# Designing a Nanobody Interface on an Archaeal Ribonuclease P Protein

The target is ribonuclease P protein component 1 from Archaea, possibly shown as a single domain. Ribonuclease P is best known for trimming the leading end of precursor transfer RNAs.

Target sequence: MTWVNIIGKEARIIESSNPNMVGIQGRIIDETKKTLIIMGRKKLVIPKDTVNLMIDGRIFYGRELLGRPVERISRGDRR

The binder is a nanobody, a single antibody domain that usually meets its target through three loops, CDR1 to CDR3. Both chains are numbered sequentially from the first residue shown.

Starting design: DVQLVESGGGLVQPGGSLRLSCAASESIANIKILAWYRQGPGEQRELVAVIFDSGGKAYADSVKGRFTISRDNAKNMVYLLMSNLRPEDTAVYYCNRPGRGPWGQGTQVTVSS

Predicted starting complex, target first:
Amino acid sequence: MTWVNIIGKEARIIESSNPNMVGIQGRIIDETKKTLIIMGRKKLVIPKDTVNLMIDGRIFYGRELLGRPVERISRGDRR
Amino acid sequence: DVQLVESGGGLVQPGGSLRLSCAASESIANIKILAWYRQGPGEQRELVAVIFDSGGKAYADSVKGRFTISRDNAKNMVYLLMSNLRPEDTAVYYCNRPGRGPWGQGTQVTVSS
């Protein structure tokens, strides 16, 4: 499991450096090198290195999602 | 101030099962997220399982399919049912609300061949 496609998947925030983000749920609609774009009630731009997430019943550390998808494929899966 | 006290750890053989308990000092009904963490020898504490007030659950890849988190709001309890235990599951297990302190003493789980 060295690659995970996260675009289009539902996510829910488990931990965040911003307490107001904890528990927020939405669909990941896009990403940049350093952010996730999540559509919940409204569009949210969330720095990857500030959160840990649930996606499809799996725990992801947001810092391990840094970089664009192509860069993550080259780097391999990180935990 | 919710205090969470872990119990149920012990020595178990590989392939065995164990249920950890986490007793809360106050009602957990309004707590959105409760989680189990673990810290193995010389390792950083890691998130193992999480349960939301809605009943949603997530697991670390290393335990998925073998561990089950649950909560009983009426008893103010959180549980971690561990099955098919392996030596690498040896750790001190902690129950907490993500992003909150303080940490409890934890409960030691030792899986020895």

Everything here, structures and outcomes alike, is computed by a model; nothing has been measured at the bench.

The site lies mostly on target strands: Arg12 to Ser16, Gly23, Met54 and Arg58 to Tyr61, joined by loop residues such as Val22, Asp56 and Gly57. It mixes greasy side chains (Ile14, Met54, Ile59) with charged ones (Arg12, Glu15, Arg58).

In the starting model, the binder's CDR2 covers much of this surface. Val50 packs on Ile14, Phe52 on Arg12 and Met54, and Ala58 on Met54 and Gly57, while the backbone of Tyr59 hydrogen-bonds with the backbone of Gly57 and Ile59. From the framework, Tyr37 hydrogen-bonds to Glu15, Asp61 forms a salt bridge with Arg58, and Leu47 packs on Ile14 and Ile59. Pro98 in CDR3 rests on Ile14 and Glu15.

Each mutant below is compared with the working design, the best design so far.

## 1. A58Q and Y59F

The mutant pairs A58Q with Y59F, neighbors in CDR2. Together they are likely, relative to the working design, to be strongly detrimental to binding the target. The model cannot place either new side chain with confidence, so there are no new contacts to compare. Ala58 had packed on the target's Met54 and Gly57, and glutamine is larger and more polar, which may suit that spot poorly. The pair was changed together, so neither mutation can be blamed alone. The working design stays as it was.

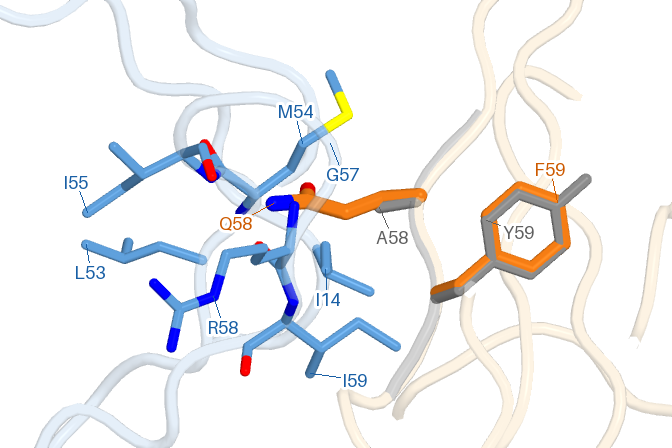
A58Q and Y59F near the target's Met54, Gly57 and Ile59, with the variant laid onto the earlier pose: old side chains gray, new ones orange, target residues blue. Only one of the repeated predictions is pictured each time, with dashes for its possible hydrogen bonds; the text follows the consensus of the predictions, so the two can differ.

## 2. A58E and Y59F

Here A58E replaces A58Q, again beside Y59F. The predicted affinity of this double mutant, set against the working design, comes out far behind. Once more the model offers no dependable placement for either residue. Glutamate, like glutamine, is bulkier than alanine and more polar, so a poor fit against Met54 and Gly57 is a reasonable inference. Y59F is present in both mutants, however, and its share remains unknown. The working design is unchanged.

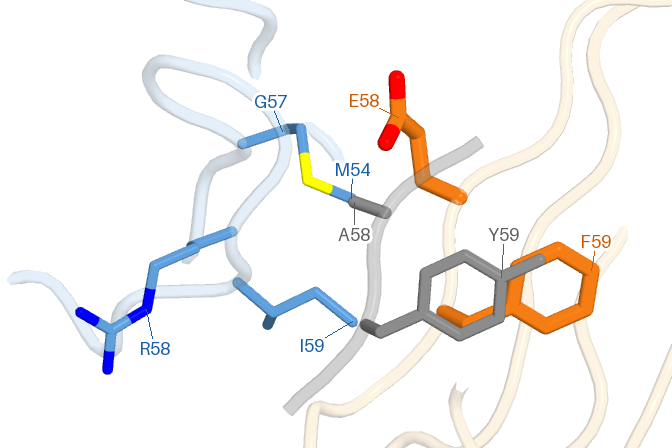
A58E and Y59F beside the target's Met54, Gly57, Arg58 and Ile59.

## 3. G56A

G56A adds a single methyl group in CDR2. Grafting it onto the working design is predicted to improve its grip on the target. Gly56 made no lasting contact with the target; Ala56 makes a light one with Met54. A small nonpolar group beside a nonpolar methionine is sensible chemistry, though so slight a contact may not account for the whole gain. G56A is carried forward into the working design.

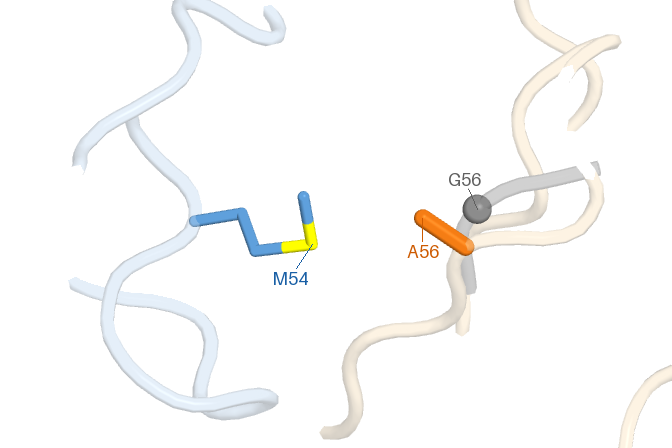
G56A beside the target's Met54.

## 4. Y59W and P98V

This mutant joins Y59W in CDR2 with P98V in CDR3. Its predicted effect on binding is unfavorable. Yet the direct contacts survive: Trp59 keeps the backbone hydrogen bonds with the target's Gly57 and Ile59, and Val98 still packs on Ile14 and Glu15. What disappears is nearby, where the binder's Ala58 and Lys64 no longer pack on Arg58. That loss may contribute, but the contacts do not settle the matter, nor do they show which mutation is responsible. The working design keeps Tyr59 and Pro98.

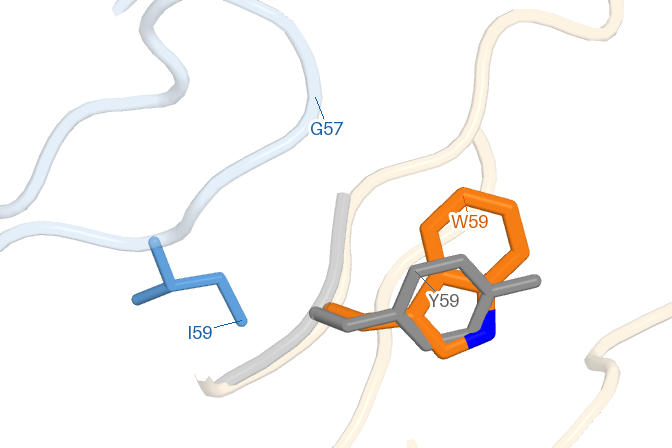
Y59W beside the target's Gly57 and Ile59.

## 5. S54P

S54P changes a CDR2 residue near the target's Arg12. Following this mutation, binding to the target is predicted to be essentially unaltered. Ser54 only grazes Arg12, and Pro54 makes no stable contact at all. Losing so light a touch would plausibly cost little. The working design retains Ser54.

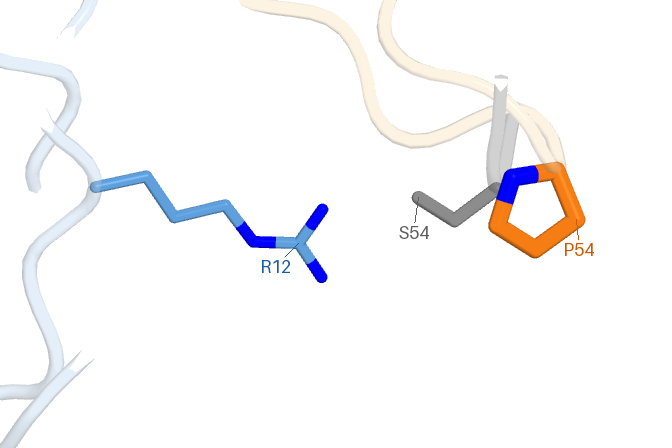
S54P near the target's Arg12.

## 6. F52W

F52W exchanges one aromatic residue for a larger one in CDR2. It is likely, relative to the working design, to be about neutral for binding the target. Phe52 packs on the target's Arg12 and Met54, and Trp52 does the same. The side chain of the binder's Lys32 also gains a hydrogen bond to the backbone of Gly23, without a visible benefit in the prediction. The likeliest reading is that one aromatic ring system stands in for the other. The working design keeps Phe52.

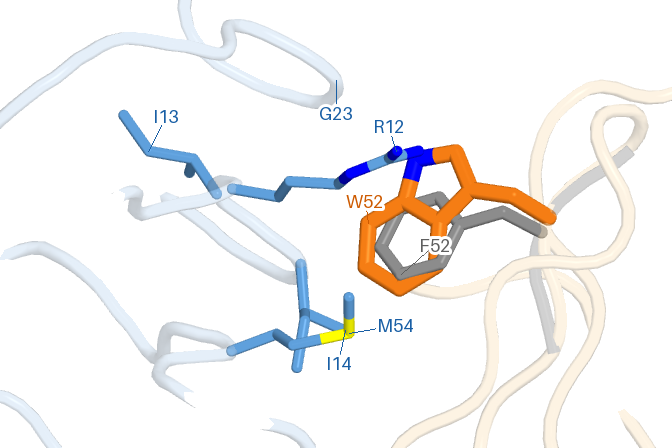
F52W among the target's Arg12, Ile13, Gly23 and Met54.

## 7. V50L

V50L lengthens a nonpolar side chain in CDR2. The predicted affinity of this mutant, set against the working design, comes out far behind. Val50 packs on the target's Ile14 and Ile59, but the model has no trustworthy position for Leu50. Since leucine is just as greasy as valine, its extra size is the likelier problem. Val50 stays in the working design.

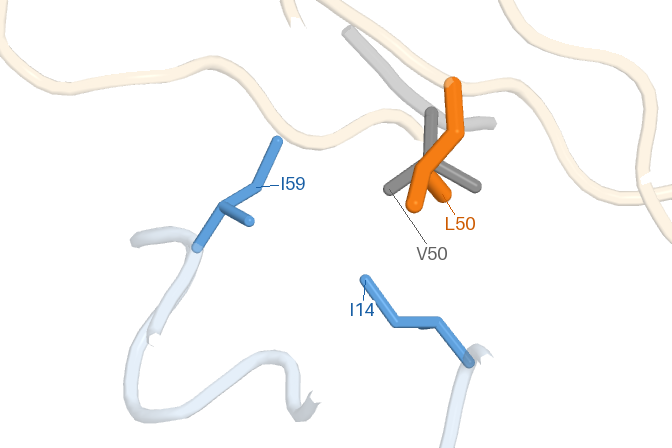
V50L beside the target's Ile14 and Ile59.

## 8. V50I

V50I enlarges the same residue differently: isoleucine shares valine's branched shape but is one carbon longer. Grafting it onto the working design is predicted to loosen its grip on the target badly. The contacts of Val50 with the target's Ile14 and Ile59 again give way to an uncertain placement. Both larger nonpolar residues fare poorly here, which suggests that space is tight around Val50. The working design is unchanged.

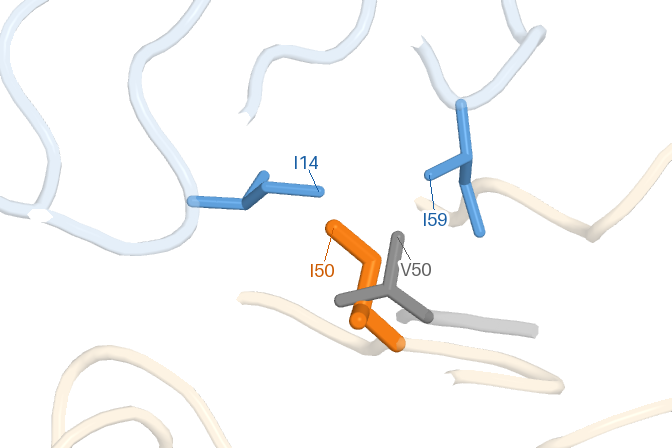
V50I beside the target's Ile14 and Ile59.

## 9. F52D and A58H

This mutant changes two CDR2 positions, F52D and A58H. Its predicted effect on binding is unfavorable, by a wide margin. Phe52 had packed on the target's Arg12 and Met54, and Ala58 on Met54, Gly57 and Arg58; neither replacement is placed reliably. Aspartate is small and charged, so it cannot offer Met54 the nonpolar surface of a phenylalanine. Histidine is much larger than alanine, and the two effects cannot be separated. The working design keeps both original residues.

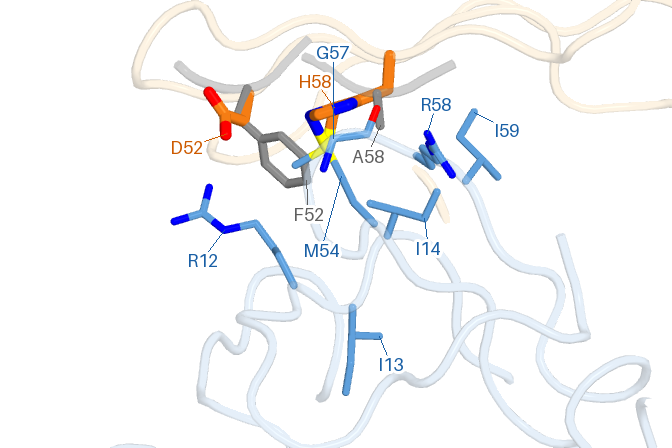
F52D and A58H near the target's Arg12, Met54, Gly57 and Arg58.

## 10. A58Y

A58Y puts a large aromatic residue at position 58, with no other change. Following this mutation, binding to the target is predicted to be greatly reduced. Ala58 packs on the target's Met54, Gly57 and Arg58, whereas the model is unsure where Tyr58 would go. With no partner mutation to share the blame, the result points to position 58 itself, and tyrosine's bulk is the probable obstacle. Ala58 remains.

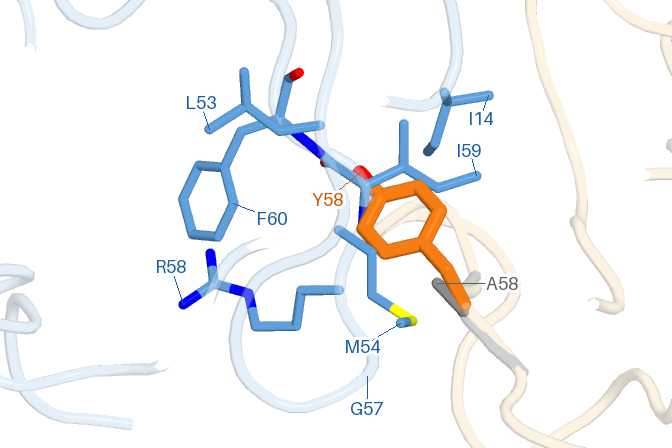
A58Y near the target's Met54, Gly57 and Arg58, with the variant laid onto the earlier pose.

## 11. Y59R

Y59R replaces an aromatic side chain in CDR2 with a long, positively charged one. It is likely, relative to the working design, to be about neutral for binding the target. Arg59 keeps the backbone hydrogen bonds with the target's Gly57 and Ile59, although the binder's Lys64 stops packing on Arg58. Because the bonds at this position come from the backbone, a change of side chain may matter little. The working design keeps Tyr59.

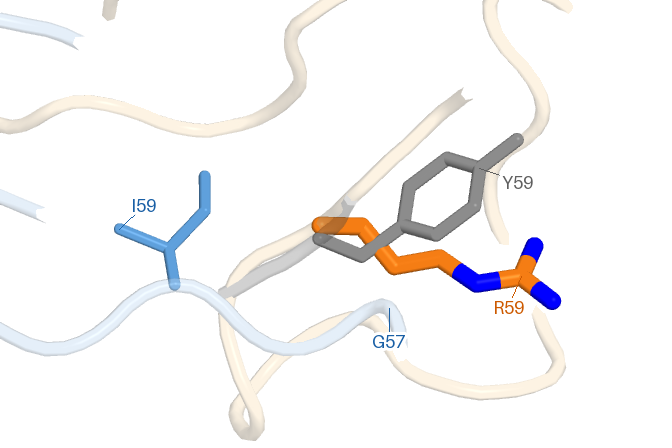
Y59R beside the target's Gly57 and Ile59.

## 12. A58P

A58P introduces a compact, rigid residue in CDR2. The predicted affinity of this mutant, set against the working design, comes out far behind. The packing of Ala58 on the target's Met54, Gly57 and Arg58 is replaced by a pose the model does not trust. Proline is nonpolar, so polarity cannot be the whole story at this position; even a modest increase in size may be too much. Ala58 remains.

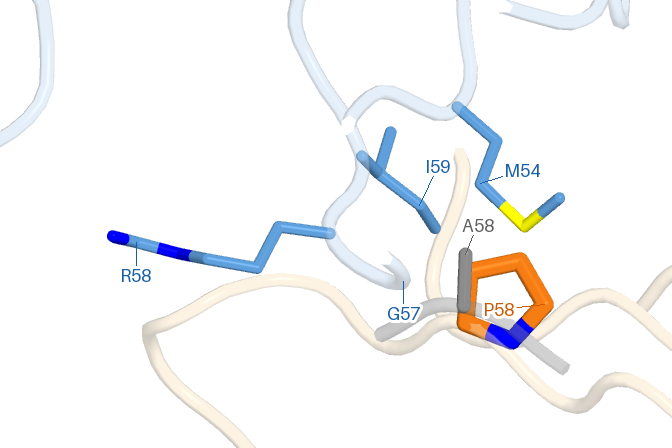
A58P near the target's Met54, Gly57 and Arg58.

## 13. S54D

S54D places a negative charge in CDR2, close to the target's Arg12. Grafting it onto the working design is predicted to improve its grip on the target by a large margin. Ser54 had only brushed Arg12, while Asp54 forms a salt bridge with it. The binder's Lys32 also comes to pack on Gly23. The attraction of opposite charges is the natural explanation. S54D joins G56A in the working design.

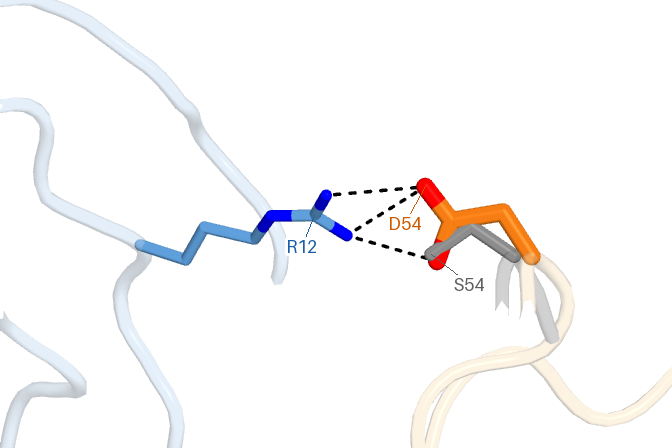
S54D and the target's Arg12.

## 14. F52W

F52W returns, now in a working design that contains Asp54. Its predicted effect on binding is close to null. Trp52 reaches further than Phe52: besides the target's Arg12 and Met54, it packs on Ile13 and Gly23. The larger ring system plausibly explains the wider contact, but that contact brings no clear predicted gain. The working design keeps Phe52.

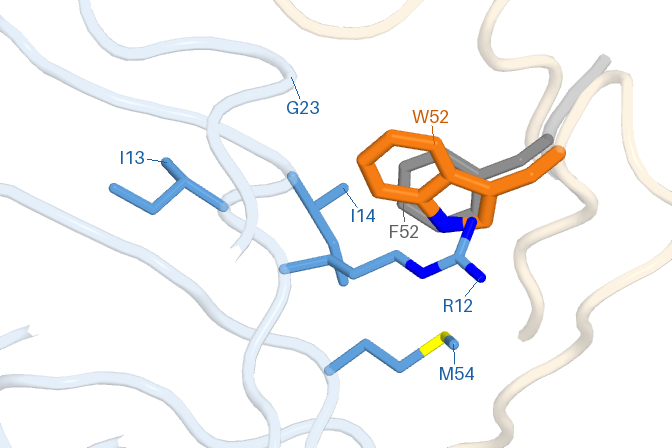
F52W among the target's Arg12, Ile13, Gly23 and Met54, in the design containing Asp54.

## 15. F52W and G99N

This mutant combines F52W in CDR2 with G99N in CDR3. Following the two mutations, binding to the target is predicted to be enhanced. Trp52 again packs on the target's Arg12, Ile13, Gly23 and Met54. Gly99 had merely skimmed Glu15; the side chain of Asn99 hydrogen-bonds to the backbone of Ser16 and packs on Val22. Nearby, the binder's Leu47 gains packing on Glu15 as Pro98 loses it.

F52W alone was about neutral in this same background, so the gain probably depends on Asn99, either by itself or together with Trp52. G99N alone was not tried. Both mutations enter the working design.

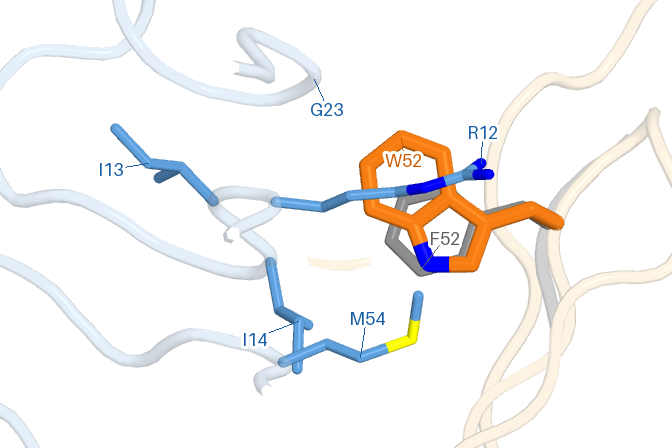
F52W among the target's Arg12, Ile13, Gly23 and Met54, in the mutant that also carries G99N.

## 16. N99Y

N99Y swaps the new CDR3 asparagine for a large aromatic residue. It is likely, relative to the working design, to be detrimental to binding the target. Tyr99 packs on the target's Glu15, Ser16 and Val22, but the side-chain hydrogen bond to the backbone of Ser16 is gone. The binder's Lys32 and Leu47 also lose packing, on Gly23 and Glu15 respectively. More surface contact apparently does not repay the lost polar one. The working design keeps Asn99.

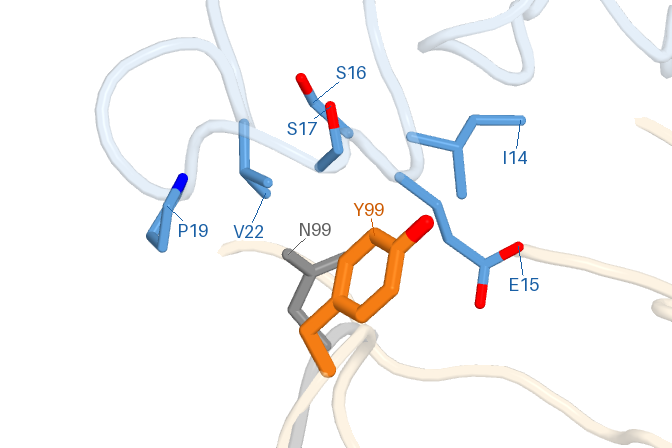
N99Y near the target's Glu15, Ser16 and Val22.

## 17. W52E

W52E puts an acidic residue in place of the CDR2 tryptophan. The predicted affinity of this mutant, set against the working design, comes out far behind. Glu52 does form a salt bridge with the target's Arg12, but it gives up Trp52's packing on Ile13, Gly23 and Met54. The binder's Leu47 also loses its packing on Ile14 and Glu15, while Ile33 and Ala56 gain small contacts. One charge pair seems a poor exchange for a broad aromatic surface. Trp52 stays.

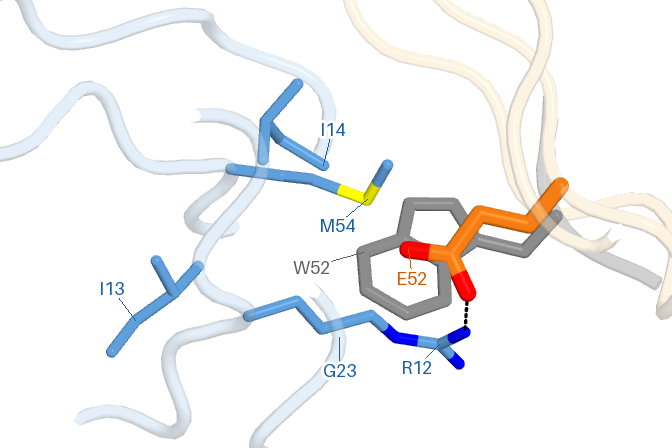
W52E among the target's Arg12, Ile13, Gly23 and Met54.

## 18. A58Q

A58Q appears again, this time without Y59F. Grafting it onto the working design is predicted to loosen its grip on the target badly. Here the model does place the glutamine: it packs on the target's Met54 and Ile59, but no longer on Gly57 or Arg58. The binder's Leu47 loses its backbone hydrogen bond to Tyr61 and its packing on Glu15, and Trp52 loses Ile13. A larger side chain may be disturbing its surroundings. A58Q is therefore harmful in the prediction without any help from Y59F, and Ala58 stays.

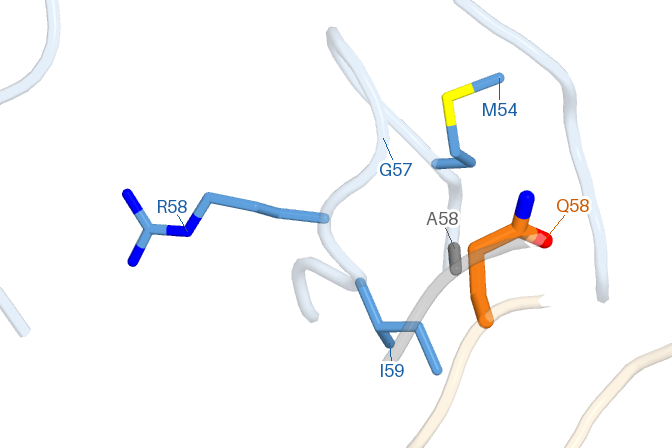
A58Q near the target's Met54, Gly57, Arg58 and Ile59.

## 19. I33F

I33F enlarges a nonpolar residue in CDR1. Its predicted effect on binding is close to null. Ile33 lightly touches the target's Ile13, Ile14, Val22 and Gly23; Phe33 packs more firmly on the last three. In return, the binder's Lys32 loses its packing on Gly23, and Trp52 loses Ile13. The gains and losses may roughly cancel. The working design keeps Ile33.

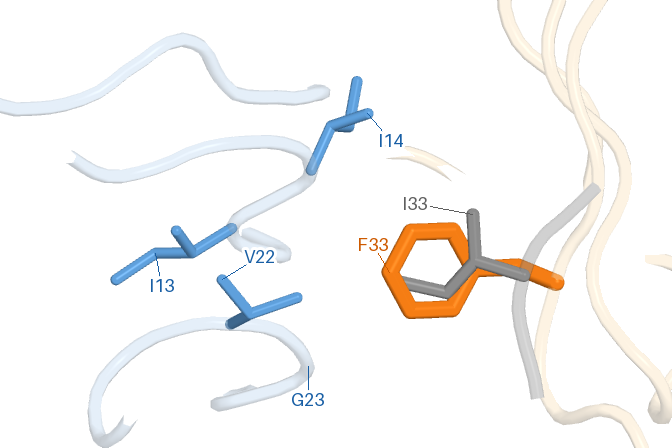
I33F near the target's Ile13, Ile14, Val22 and Gly23.

## The best design

The best design overall is the working design that emerged from mutant 15. It carries F52W, S54D, G56A and G99N, and is predicted to bind far better than the starting design, with a confidently modelled interface.

Final design: DVQLVESGGGLVQPGGSLRLSCAASESIANIKILAWYRQGPGEQRELVAVIWDDGAKAYADSVKGRFTISRDNAKNMVYLLMSNLRPEDTAVYYCNRPNRGPWGQGTQVTVSS

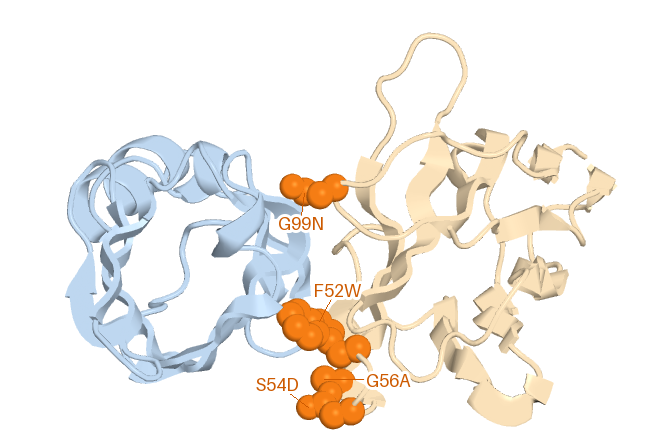
The whole final complex, with the target pale blue, the binder pale orange, and the side chains that differ from the start shown as orange spheres.

## What this target wants from a binder

The predictions favor a CDR2 that is closely fitted at some positions and reaches out at others. Position 58 should stay alanine, packed on the target's Met54, Gly57 and Arg58. Every larger residue tried there did much worse, and glutamine, tyrosine and proline did so as single mutations. Position 50 favors valine against Ile14; leucine and isoleucine both appear too large.

Position 52 calls for a broad aromatic residue over Arg12 and Met54. Phenylalanine and tryptophan are nearly equal on their own, while glutamate fails even with a salt bridge. Aspartate also did badly, but only alongside A58H. The place for an acid is position 54, where aspartate pairs with Arg12; serine and proline add little. Alanine at position 56 brings a further, less fully explained gain.

In CDR3, asparagine at position 99 is favored for its hydrogen bond to the backbone of Ser16, and tyrosine is worse. Asparagine's own contribution was never separated from that of Trp52. P98V was tried only with Y59W, so proline's importance at position 98 remains open.

Position 59 contributes through its backbone and tolerates arginine, while the effects of phenylalanine and tryptophan there are tangled with other mutations. Position 33 accepts isoleucine or phenylalanine.

The remaining contacts were never tested by mutation, but the final model gives reason to preserve them: Lys32 with Gly23, Tyr37 with Glu15, Leu47 with Ile14, Ile59 and Tyr61, Asp61 with Arg58, and Lys64 with Asp56 and Arg58. Overall, the predictions favor matching the target's charges and exposed backbone at the edges, keeping a wide aromatic surface over Met54, and avoiding extra bulk at positions 50 and 58.